Which surface of the target does the binder cover? It is a greasy patch of phenylalanine and leucine side chains with charged edges: lysines on one side, and on the other a loop carrying cysteine, proline, arginine and tryptophan. The target is a Thoeris anti-defense Tad2 family protein from uncultured Oscillibacter sp., and the binder is a nanobody. Every structure and every change in binding described here was computed, not measured.

Target sequence: MYIHEAVALAVKTGGYMTRPFFAEALHIEPTNLPERCILHAKGKAPCPRWQPGAEDLTADDWMVTKEEWT

Starting nanobody: QVQLQESGGGLEQAGDSLRLSCAASGLTSDDAAAGWFRQAPGKEREFVAYINLIDGYTYYTNSVKGRFTISRDNAKNTVYLQMNSLKPEDTAVYYCARLAIDPTDDGFRIDFYWGQGTQVTVSS

Structure prediction before any mutation:
Amino acid sequence: MYIHEAVALAVKTGGYMTRPFFAEALHIEPTNLPERCILHAKGKAPCPRWQPGAEDLTADDWMVTKEEWT
Amino acid sequence: QVQLQESGGGLEQAGDSLRLSCAASGLTSDDAAAGWFRQAPGKEREFVAYINLIDGYTYYTNSVKGRFTISRDNAKNTVYLQMNSLKPEDTAVYYCARLAIDPTDDGFRIDFYWGQGTQVTVSS
Repeated sequence: MYIHEAVALAVKTGGYMTRPFFAEALHIEPTNLPERCILHAKGKAPCPRWQPGAEDLTADDWMVTKEEWT
Repeated sequence: QVQLQESGGGLEQAGDSLRLSCAASGLTSDDAAAGWFRQAPGKEREFVAYINLIDGYTYYTNSVKGRFTISRDNAKNTVYLQMNSLKPEDTAVYYCARLAIDPTDDGFRIDFYWGQGTQVTVSS
């Protein structure tokens, strides 16, 4: 799915966004908090203010998961 | 900047084994995963295998399951692809890749780093 669809679904379901190329190592929590979109890596502290590139914003392989790691 | 160097490609016969290596050098970022992709002539680049560098979880495309094994040596900052029971269909240029979290002035970005590729040729 496209990123705008994945963001909408993740917010609606309380889920996370990821891509196949993230290799189950990364997922993104979209929020309206000051942290904005939070980048999660398994075993690491959350990284606030994920800064997407144009490729991230235009990709069509976004997915939504409810898996929590932290 | 991270630089990736593949090695270990070559000409093999069907049924043989080959081990590819991917050494990373340059600035350390928080590497989250590493993987191998391949591109056969006239085809798109396809996923082969990845390893989660945090917990060691591995995943393989169906056509290589049971034949290929991805592994790592953290001391050498190197990822390997052991390719057993090679088939002519495995003929391709093999690329290693790294998925990293890189800091910015006020946040974080996700970057992919690619090697130049190594040729693997399997004759029947």

Residues are numbered sequentially along each chain. In the starting model, binder L99 and I110 (CDR3) sit on the greasy center, around target F22 and L26. Binder D55 (CDR2) pairs with target K42, and binder D106 (CDR3) with target R49. Below, "the parent" is always the best design so far.

## Mutant 1: I54->Y

What happens when I54, in CDR2, becomes a tyrosine?

Result: The mutant comes out ahead in the prediction and becomes the new parent. I54 touches target A41, K42 and K44, whereas Y54 keeps only K42. Contacts have been lost, not added, so they do not explain the gain.

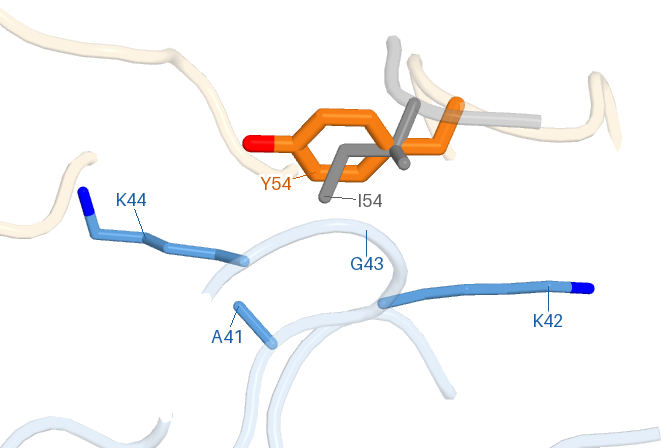
Close-up of I54->Y, with the old side chain gray, the new one orange and target residues A41, K42, G43 and K44 blue. Here and below, any dashes link polar atoms that lie close in one sampled model; the text follows the consensus of the predictions, so the two can differ.

## Mutant 2: Y54->W with G107->E

Can the new tyrosine be exchanged for a larger aromatic, while G107 in CDR3 gains a negative charge?

Result: This pair is strongly disfavored by the calculation, and the parent stays. Y54 rests on target K42, and G107 only brushes P48, R49 and Q51. In the mutant, neither new side chain has a placement the model trusts. The two mutations came together, so the blame cannot be divided.

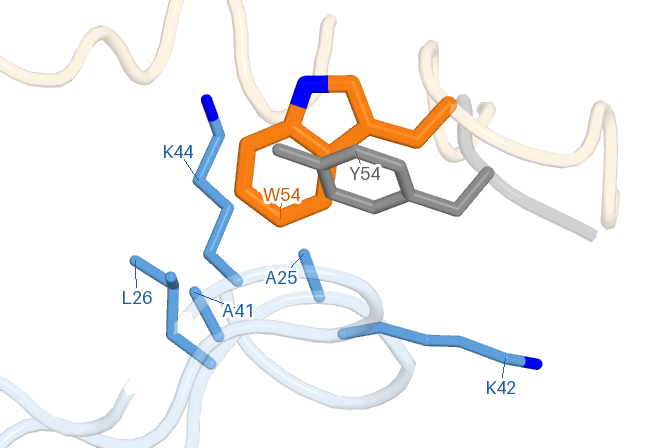
Close-up of Y54->W near target residues A25, L26, A41, K42 and K44.

## Mutant 3: D55->S

Does CDR2 need the negative charge of D55?

Result: By the score, the mutant is neither superior nor inferior, and the parent is kept. D55 forms a salt bridge with target K42, while S55 has no lasting contact with the target. Neighbors shift: binder N52 now hydrogen-bonds to the backbone of target E24, and A32 reaches L26. These new contacts may offset the lost charge pair.

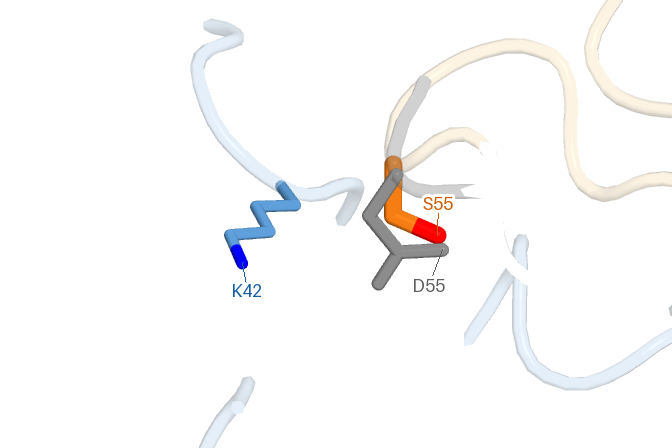
Close-up of D55->S beside target K42.

## Mutant 4: D55->G

What if the same position loses its side chain altogether?

Result: The mutant is predicted to bind far worse, so D55 remains. The salt bridge to target K42 goes, and the model has no reliable placement for G55. Since serine also gave up that bridge without harm, the missing charge alone is a poor explanation. Glycine's extra flexibility may matter.

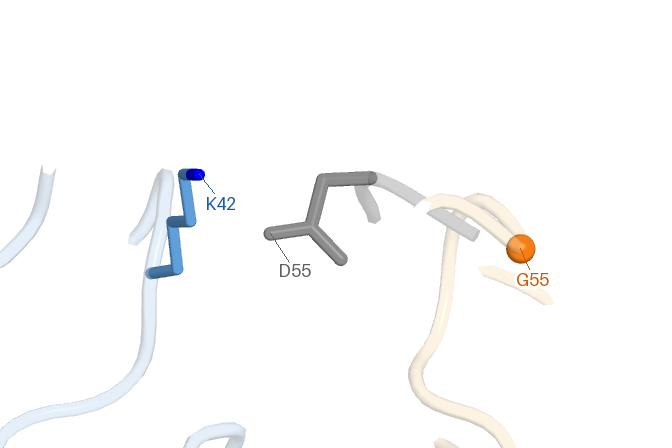
Close-up of D55->G, laid onto the earlier design's pose, with target K42.

## Mutant 5: Y57->N

Does it matter if Y57, late in CDR2, becomes a smaller polar residue?

Result: The calculation neither favors nor disfavors the change, and the parent stands. Neither Y57 nor N57 holds a steady contact with the target in these models, which fits the flat outcome. The only gain is elsewhere, where binder A32 touches target L26.

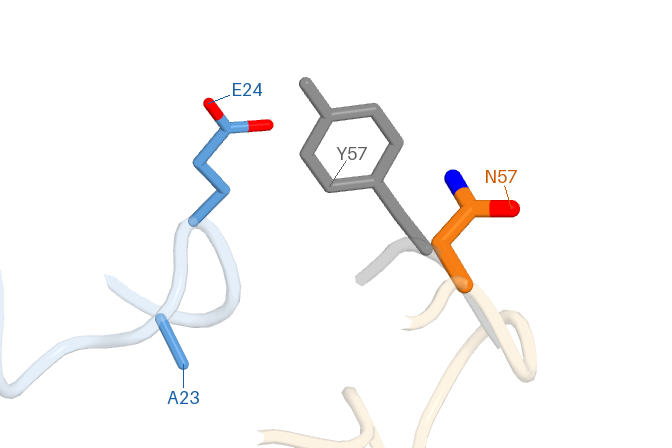
Close-up of Y57->N near target residues A23 and E24.

## Mutant 6: Y50->I with F112->L

Can two aromatics, Y50 in CDR2 and F112 in CDR3, give way to aliphatic side chains?

Result: The mutant comes out level in the prediction, and the parent is unchanged. Y50 covers target F21 and A23, and I50 keeps F21. F112 covers F21 and F22, and L112 also keeps F21. Binder F108 gains L39, R49 and W50, which may make up for the losses. As a pair, the smaller greasy side chains seem tolerated.

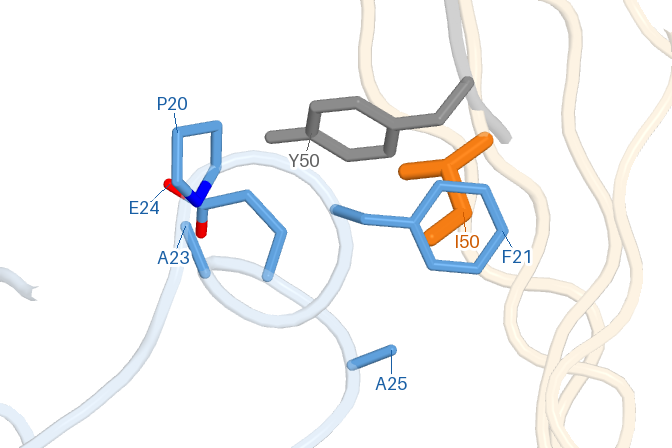
Close-up of Y50->I near target residues P20, F21, A23, E24 and A25.

## Mutant 7: A33->G with Y54->K

How does a lysine at position 54 fare, alongside a glycine at position 33 in CDR1?

Result: The mutant is predicted to bind worse, and the parent holds. Y54 lies against target K42, but K54 only grazes G43, and binder D55 loses its salt bridge to K42. A33 had merely brushed A25, and G33 has no steady contact. A positive charge is probably unwelcome near the target's lysines, though the glycine may share the blame.

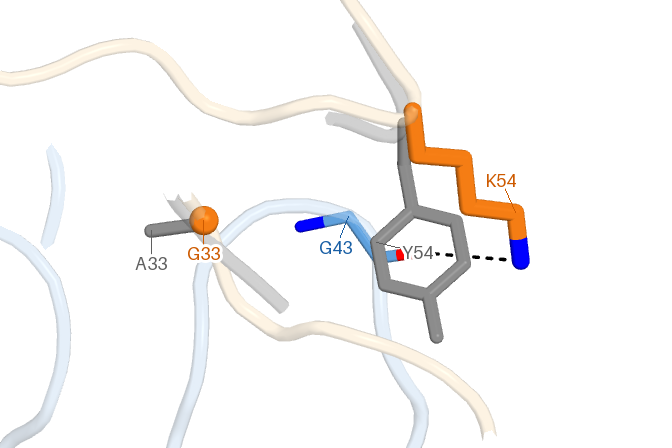
Close-up of Y54->K and A33->G, with the old binder laid onto the new pose and target G43 drawn.

## Mutant 8: D55->S with L99->F

Does a bulkier side chain at L99, in CDR3, work together with serine at position 55?

Result: The mutant is inferior by the score, and the parent remains. L99 packs against target F21, F22 and L26; F99 gives up F21 and picks up A25. S55 only skims K42, without the salt bridge. Serine alone was neutral, so the larger ring is a suspect, though the pair may also interact.

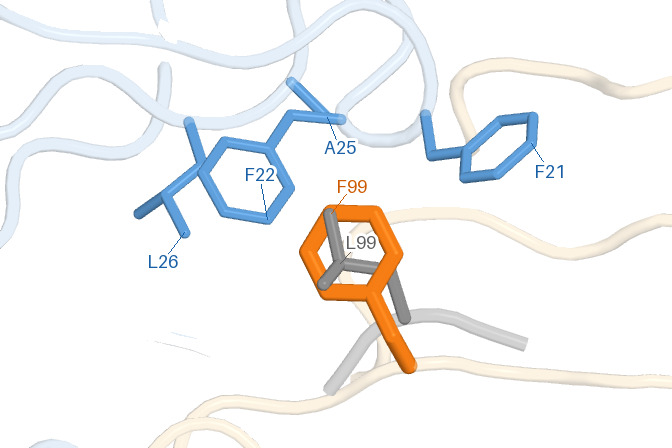
Close-up of L99->F near target residues F21, F22, A25 and L26.

## Mutant 9: F108->Y with I110->L

What do two conservative changes in CDR3 do?

Result: The mutant is predicted to bind about as well as the parent, which stays. Y108 repeats the contacts of F108: target C47 and P48, plus backbone hydrogen bonds with R49 and Q51. L110 likewise keeps F22, L26, L39 and W50. Similar size and greasiness probably account for the even result.

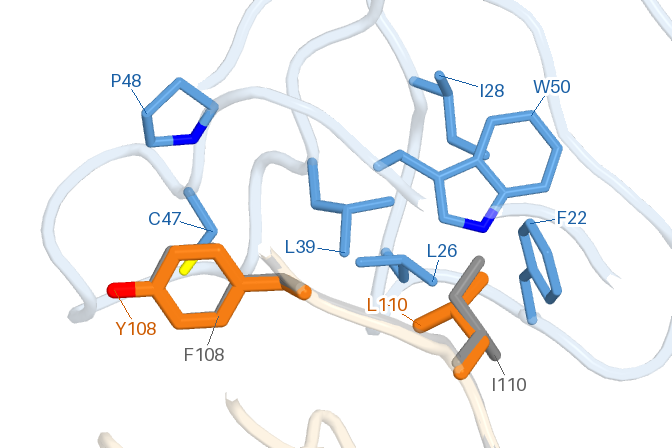
Close-up of F108->Y and I110->L near target residues F22, L26, I28, L39, C47, P48 and W50.

## Mutant 10: L99->F with R109->G

Does phenylalanine at position 99 do any better when R109, also in CDR3, becomes glycine?

Result: No; the mutant falls far behind in the prediction, and the parent is retained. F99 keeps all the leucine's contacts, F21, F22 and L26 on the target, and adds A25. R109 had only brushed W50 and Q51, and G109 just touches Q51. The contacts do not explain so large a loss, and the two mutations cannot be separated.

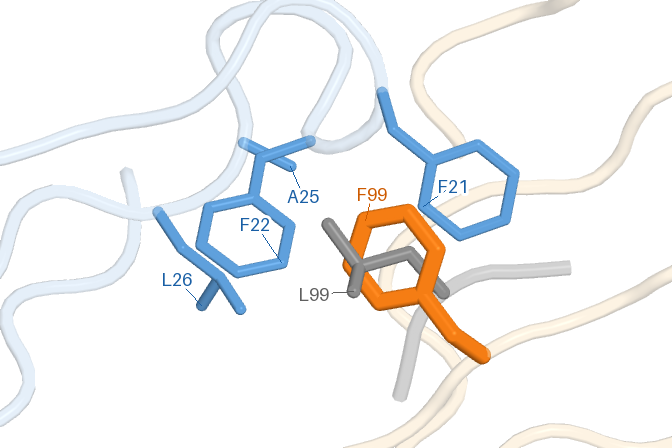
Close-up of L99->F near target residues F21, F22, A25 and L26.

## Mutant 11: A33->V with F112->Y

What if CDR1 gains a little bulk at position 33, and F112 gains a hydroxyl group?

Result: The mutant is strongly favored by the calculation and becomes the new parent. A33 only brushed target A25, while V33 packs against F21, F22 and A23. Y112 still covers F21 and now hydrogen-bonds to R19 and D56, also touching E55. Extra greasy contact and new polar bonds plausibly both help, but this mutant cannot say which counts more.

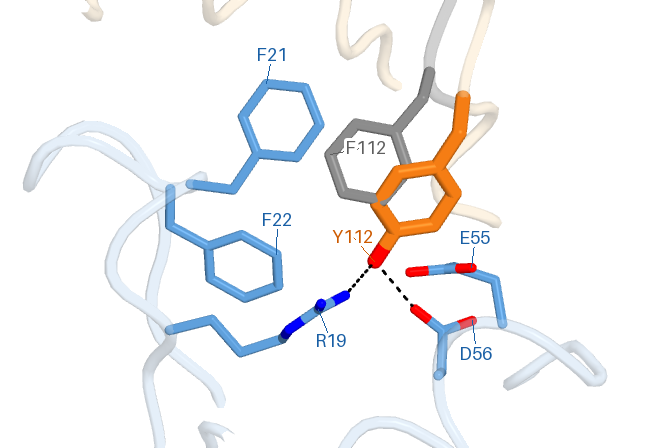
Close-up of F112->Y near target residues R19, F21, F22, E55 and D56.

## Mutant 12: F108->Y

Does the tyrosine at position 108 show an effect by itself?

Result: The score puts it level with the parent, which is kept. Y108 again holds target C47 and P48 and the backbone hydrogen bonds with R49 and Q51. The added hydroxyl brings no new listed contact, in keeping with an unchanged prediction.

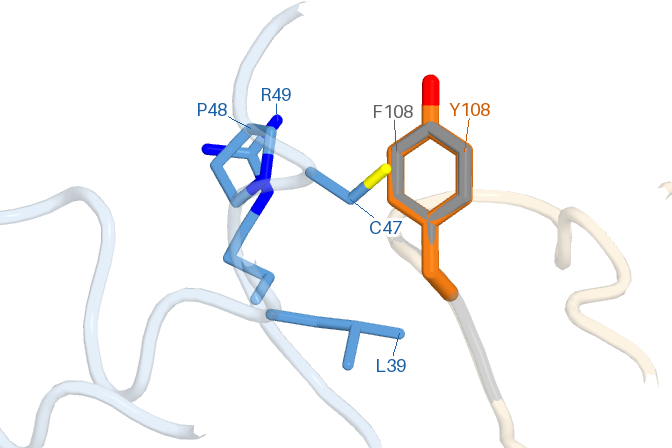
Close-up of F108->Y near target residues L39, C47, P48 and R49.

## Mutant 13: A32->V with Y50->M

Can CDR1 and CDR2 both take on different greasy side chains, at positions 32 and 50?

Result: The mutant comes out ahead in the prediction, and both mutations carry forward. M50 trades target P20 for A23 and keeps F21. V32 loses the firm contact A32 had with L26 and only brushes its surroundings. Binder F47, in the framework, now reaches P20 and F21, which may contribute. The two mutations share the credit.

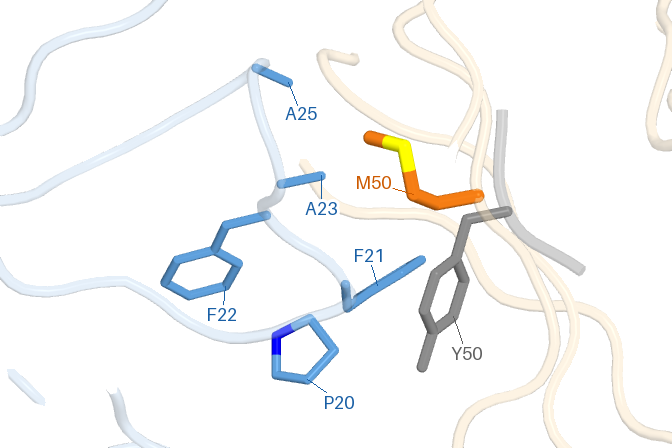
Close-up of Y50->M near target residues P20, F21, F22, A23 and A25.

## Mutant 14: V33->I

Would a slightly longer side chain at position 33 improve on valine?

Result: The mutant is neither better nor worse in the prediction, so V33 stays. V33 touches target F21, and I33 adds F22 and A25. Binder I110 loses L26 in exchange, which may cancel the benefit.

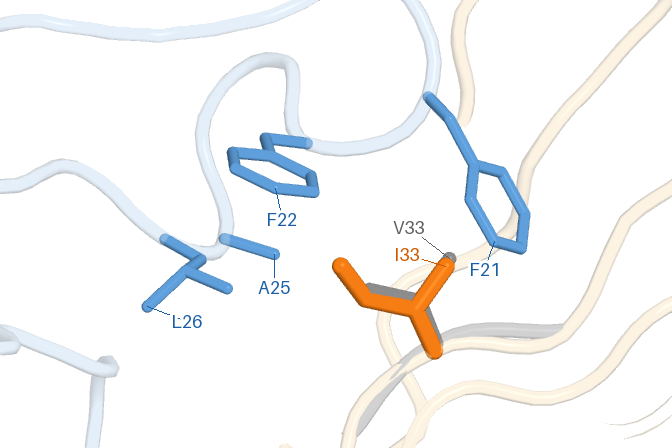
Close-up of V33->I near target residues F21, F22, A25 and L26.

## Mutant 15: L99->I with I110->R

Can the greasy center of CDR3 accept a positive charge at position 110, with isoleucine at 99?

Result: The mutant is predicted to bind far worse, and the parent survives. R110 forms salt bridges with target E55 and D56, but sits near the like-charged R19 and loses L39 and W50. I99 keeps F21 but drops F22 and L26. A charged side chain probably suits this greasy surface badly, though both mutations may contribute.

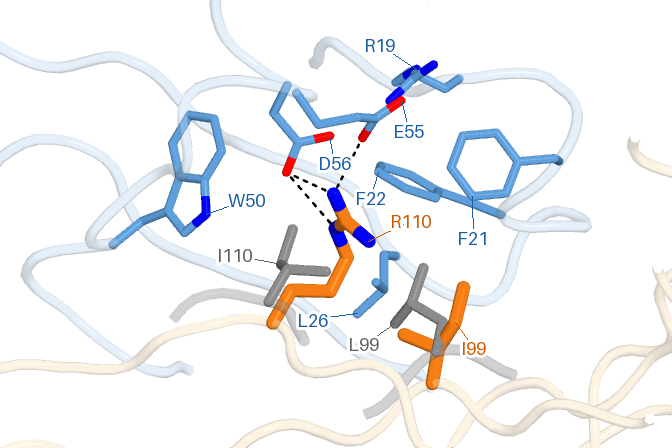
Close-up of I110->R and L99->I near target residues R19, F21, F22, L26, W50, E55 and D56.

## Mutant 16: Y112->N

How much rests on the tyrosine at position 112?

Result: The mutant is far inferior by the score, and Y112 is kept. The tyrosine hydrogen-bonds to target R19 and D56 and covers F21, F22, E55 and D56. N112 retains only F21, and binder F47 also lets go of P20 and F21. The small polar side chain probably cannot replace the aromatic one, and here no second mutation blurs the reading.

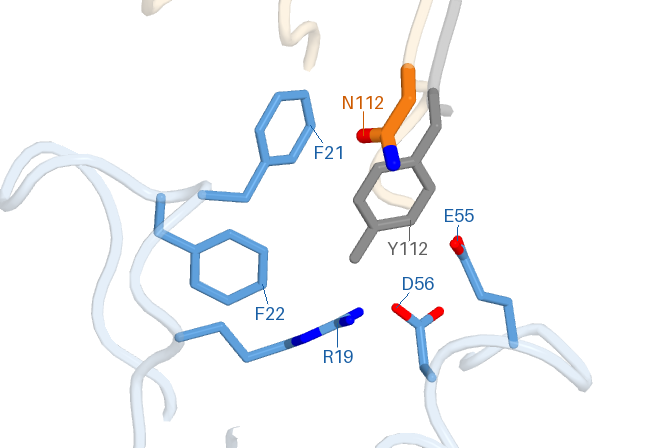
Close-up of Y112->N near target residues R19, F21, F22, E55 and D56.

## Mutant 17: G35->A with F108->L

Can position 108 do without its ring, while G35 in CDR1 gains a methyl group?

Result: The calculation strongly disfavors the mutant, and the parent stands. L108 keeps target C47 and the backbone hydrogen bonds but loses P48. A35 gains F21, while binder F47 loses both P20 and F21. Losing the aromatic ring may hurt, but the alanine could equally be at fault.

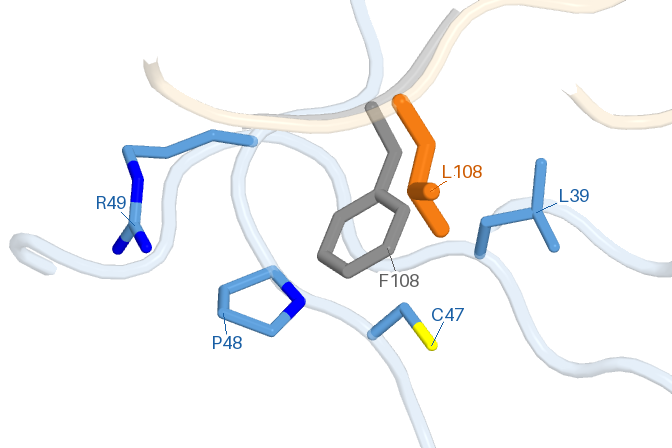
Close-up of F108->L near target residues L39, C47, P48 and R49.

## Which design stands at the end?

The best design is the one from mutant 13. It carries A32->V, A33->V, Y50->M, I54->Y and F112->Y, and is predicted to bind far better than the starting nanobody.

Final nanobody: QVQLQESGGGLEQAGDSLRLSCAASGLTSDDVVAGWFRQAPGKEREFVAMINLYDGYTYYTNSVKGRFTISRDNAKNTVYLQMNSLKPEDTAVYYCARLAIDPTDDGFRIDYYWGQGTQVTVSS

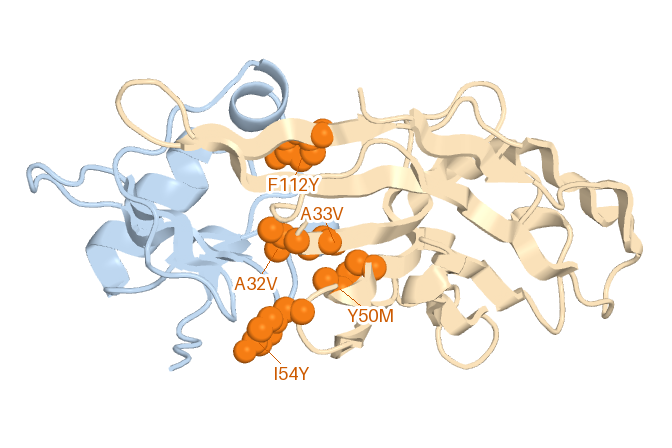
The whole final complex, with the target pale blue, the binder pale orange and the side chains that differ from the start shown as orange spheres.

## What does this target want from a binder?

The predictions favor a greasy core with polar contacts at its rim. At 112, they favor tyrosine, which covers target F21 and F22 and bonds to R19 and D56; asparagine is a poor substitute. At 33, valine or isoleucine suits the same phenylalanines. Position 50 appears to accept several greasy side chains, with methionine in the best design.

At 110, isoleucine or leucine fits among target F22, L26, L39 and W50, and arginine looks risky. Leucine is the safest choice at 99, since every mutant that replaced it fell behind, though always with a second mutation. At 108, phenylalanine and tyrosine are equivalent beside C47 and P48, and leucine is doubtful.

Near target K42, tyrosine at 54 is favored, and lysine is best avoided. Position 55 tolerates serine in place of aspartate, but not glycine. Binder D106, paired with target R49, and T104, bonded to Q51, were never varied, so their value is untested.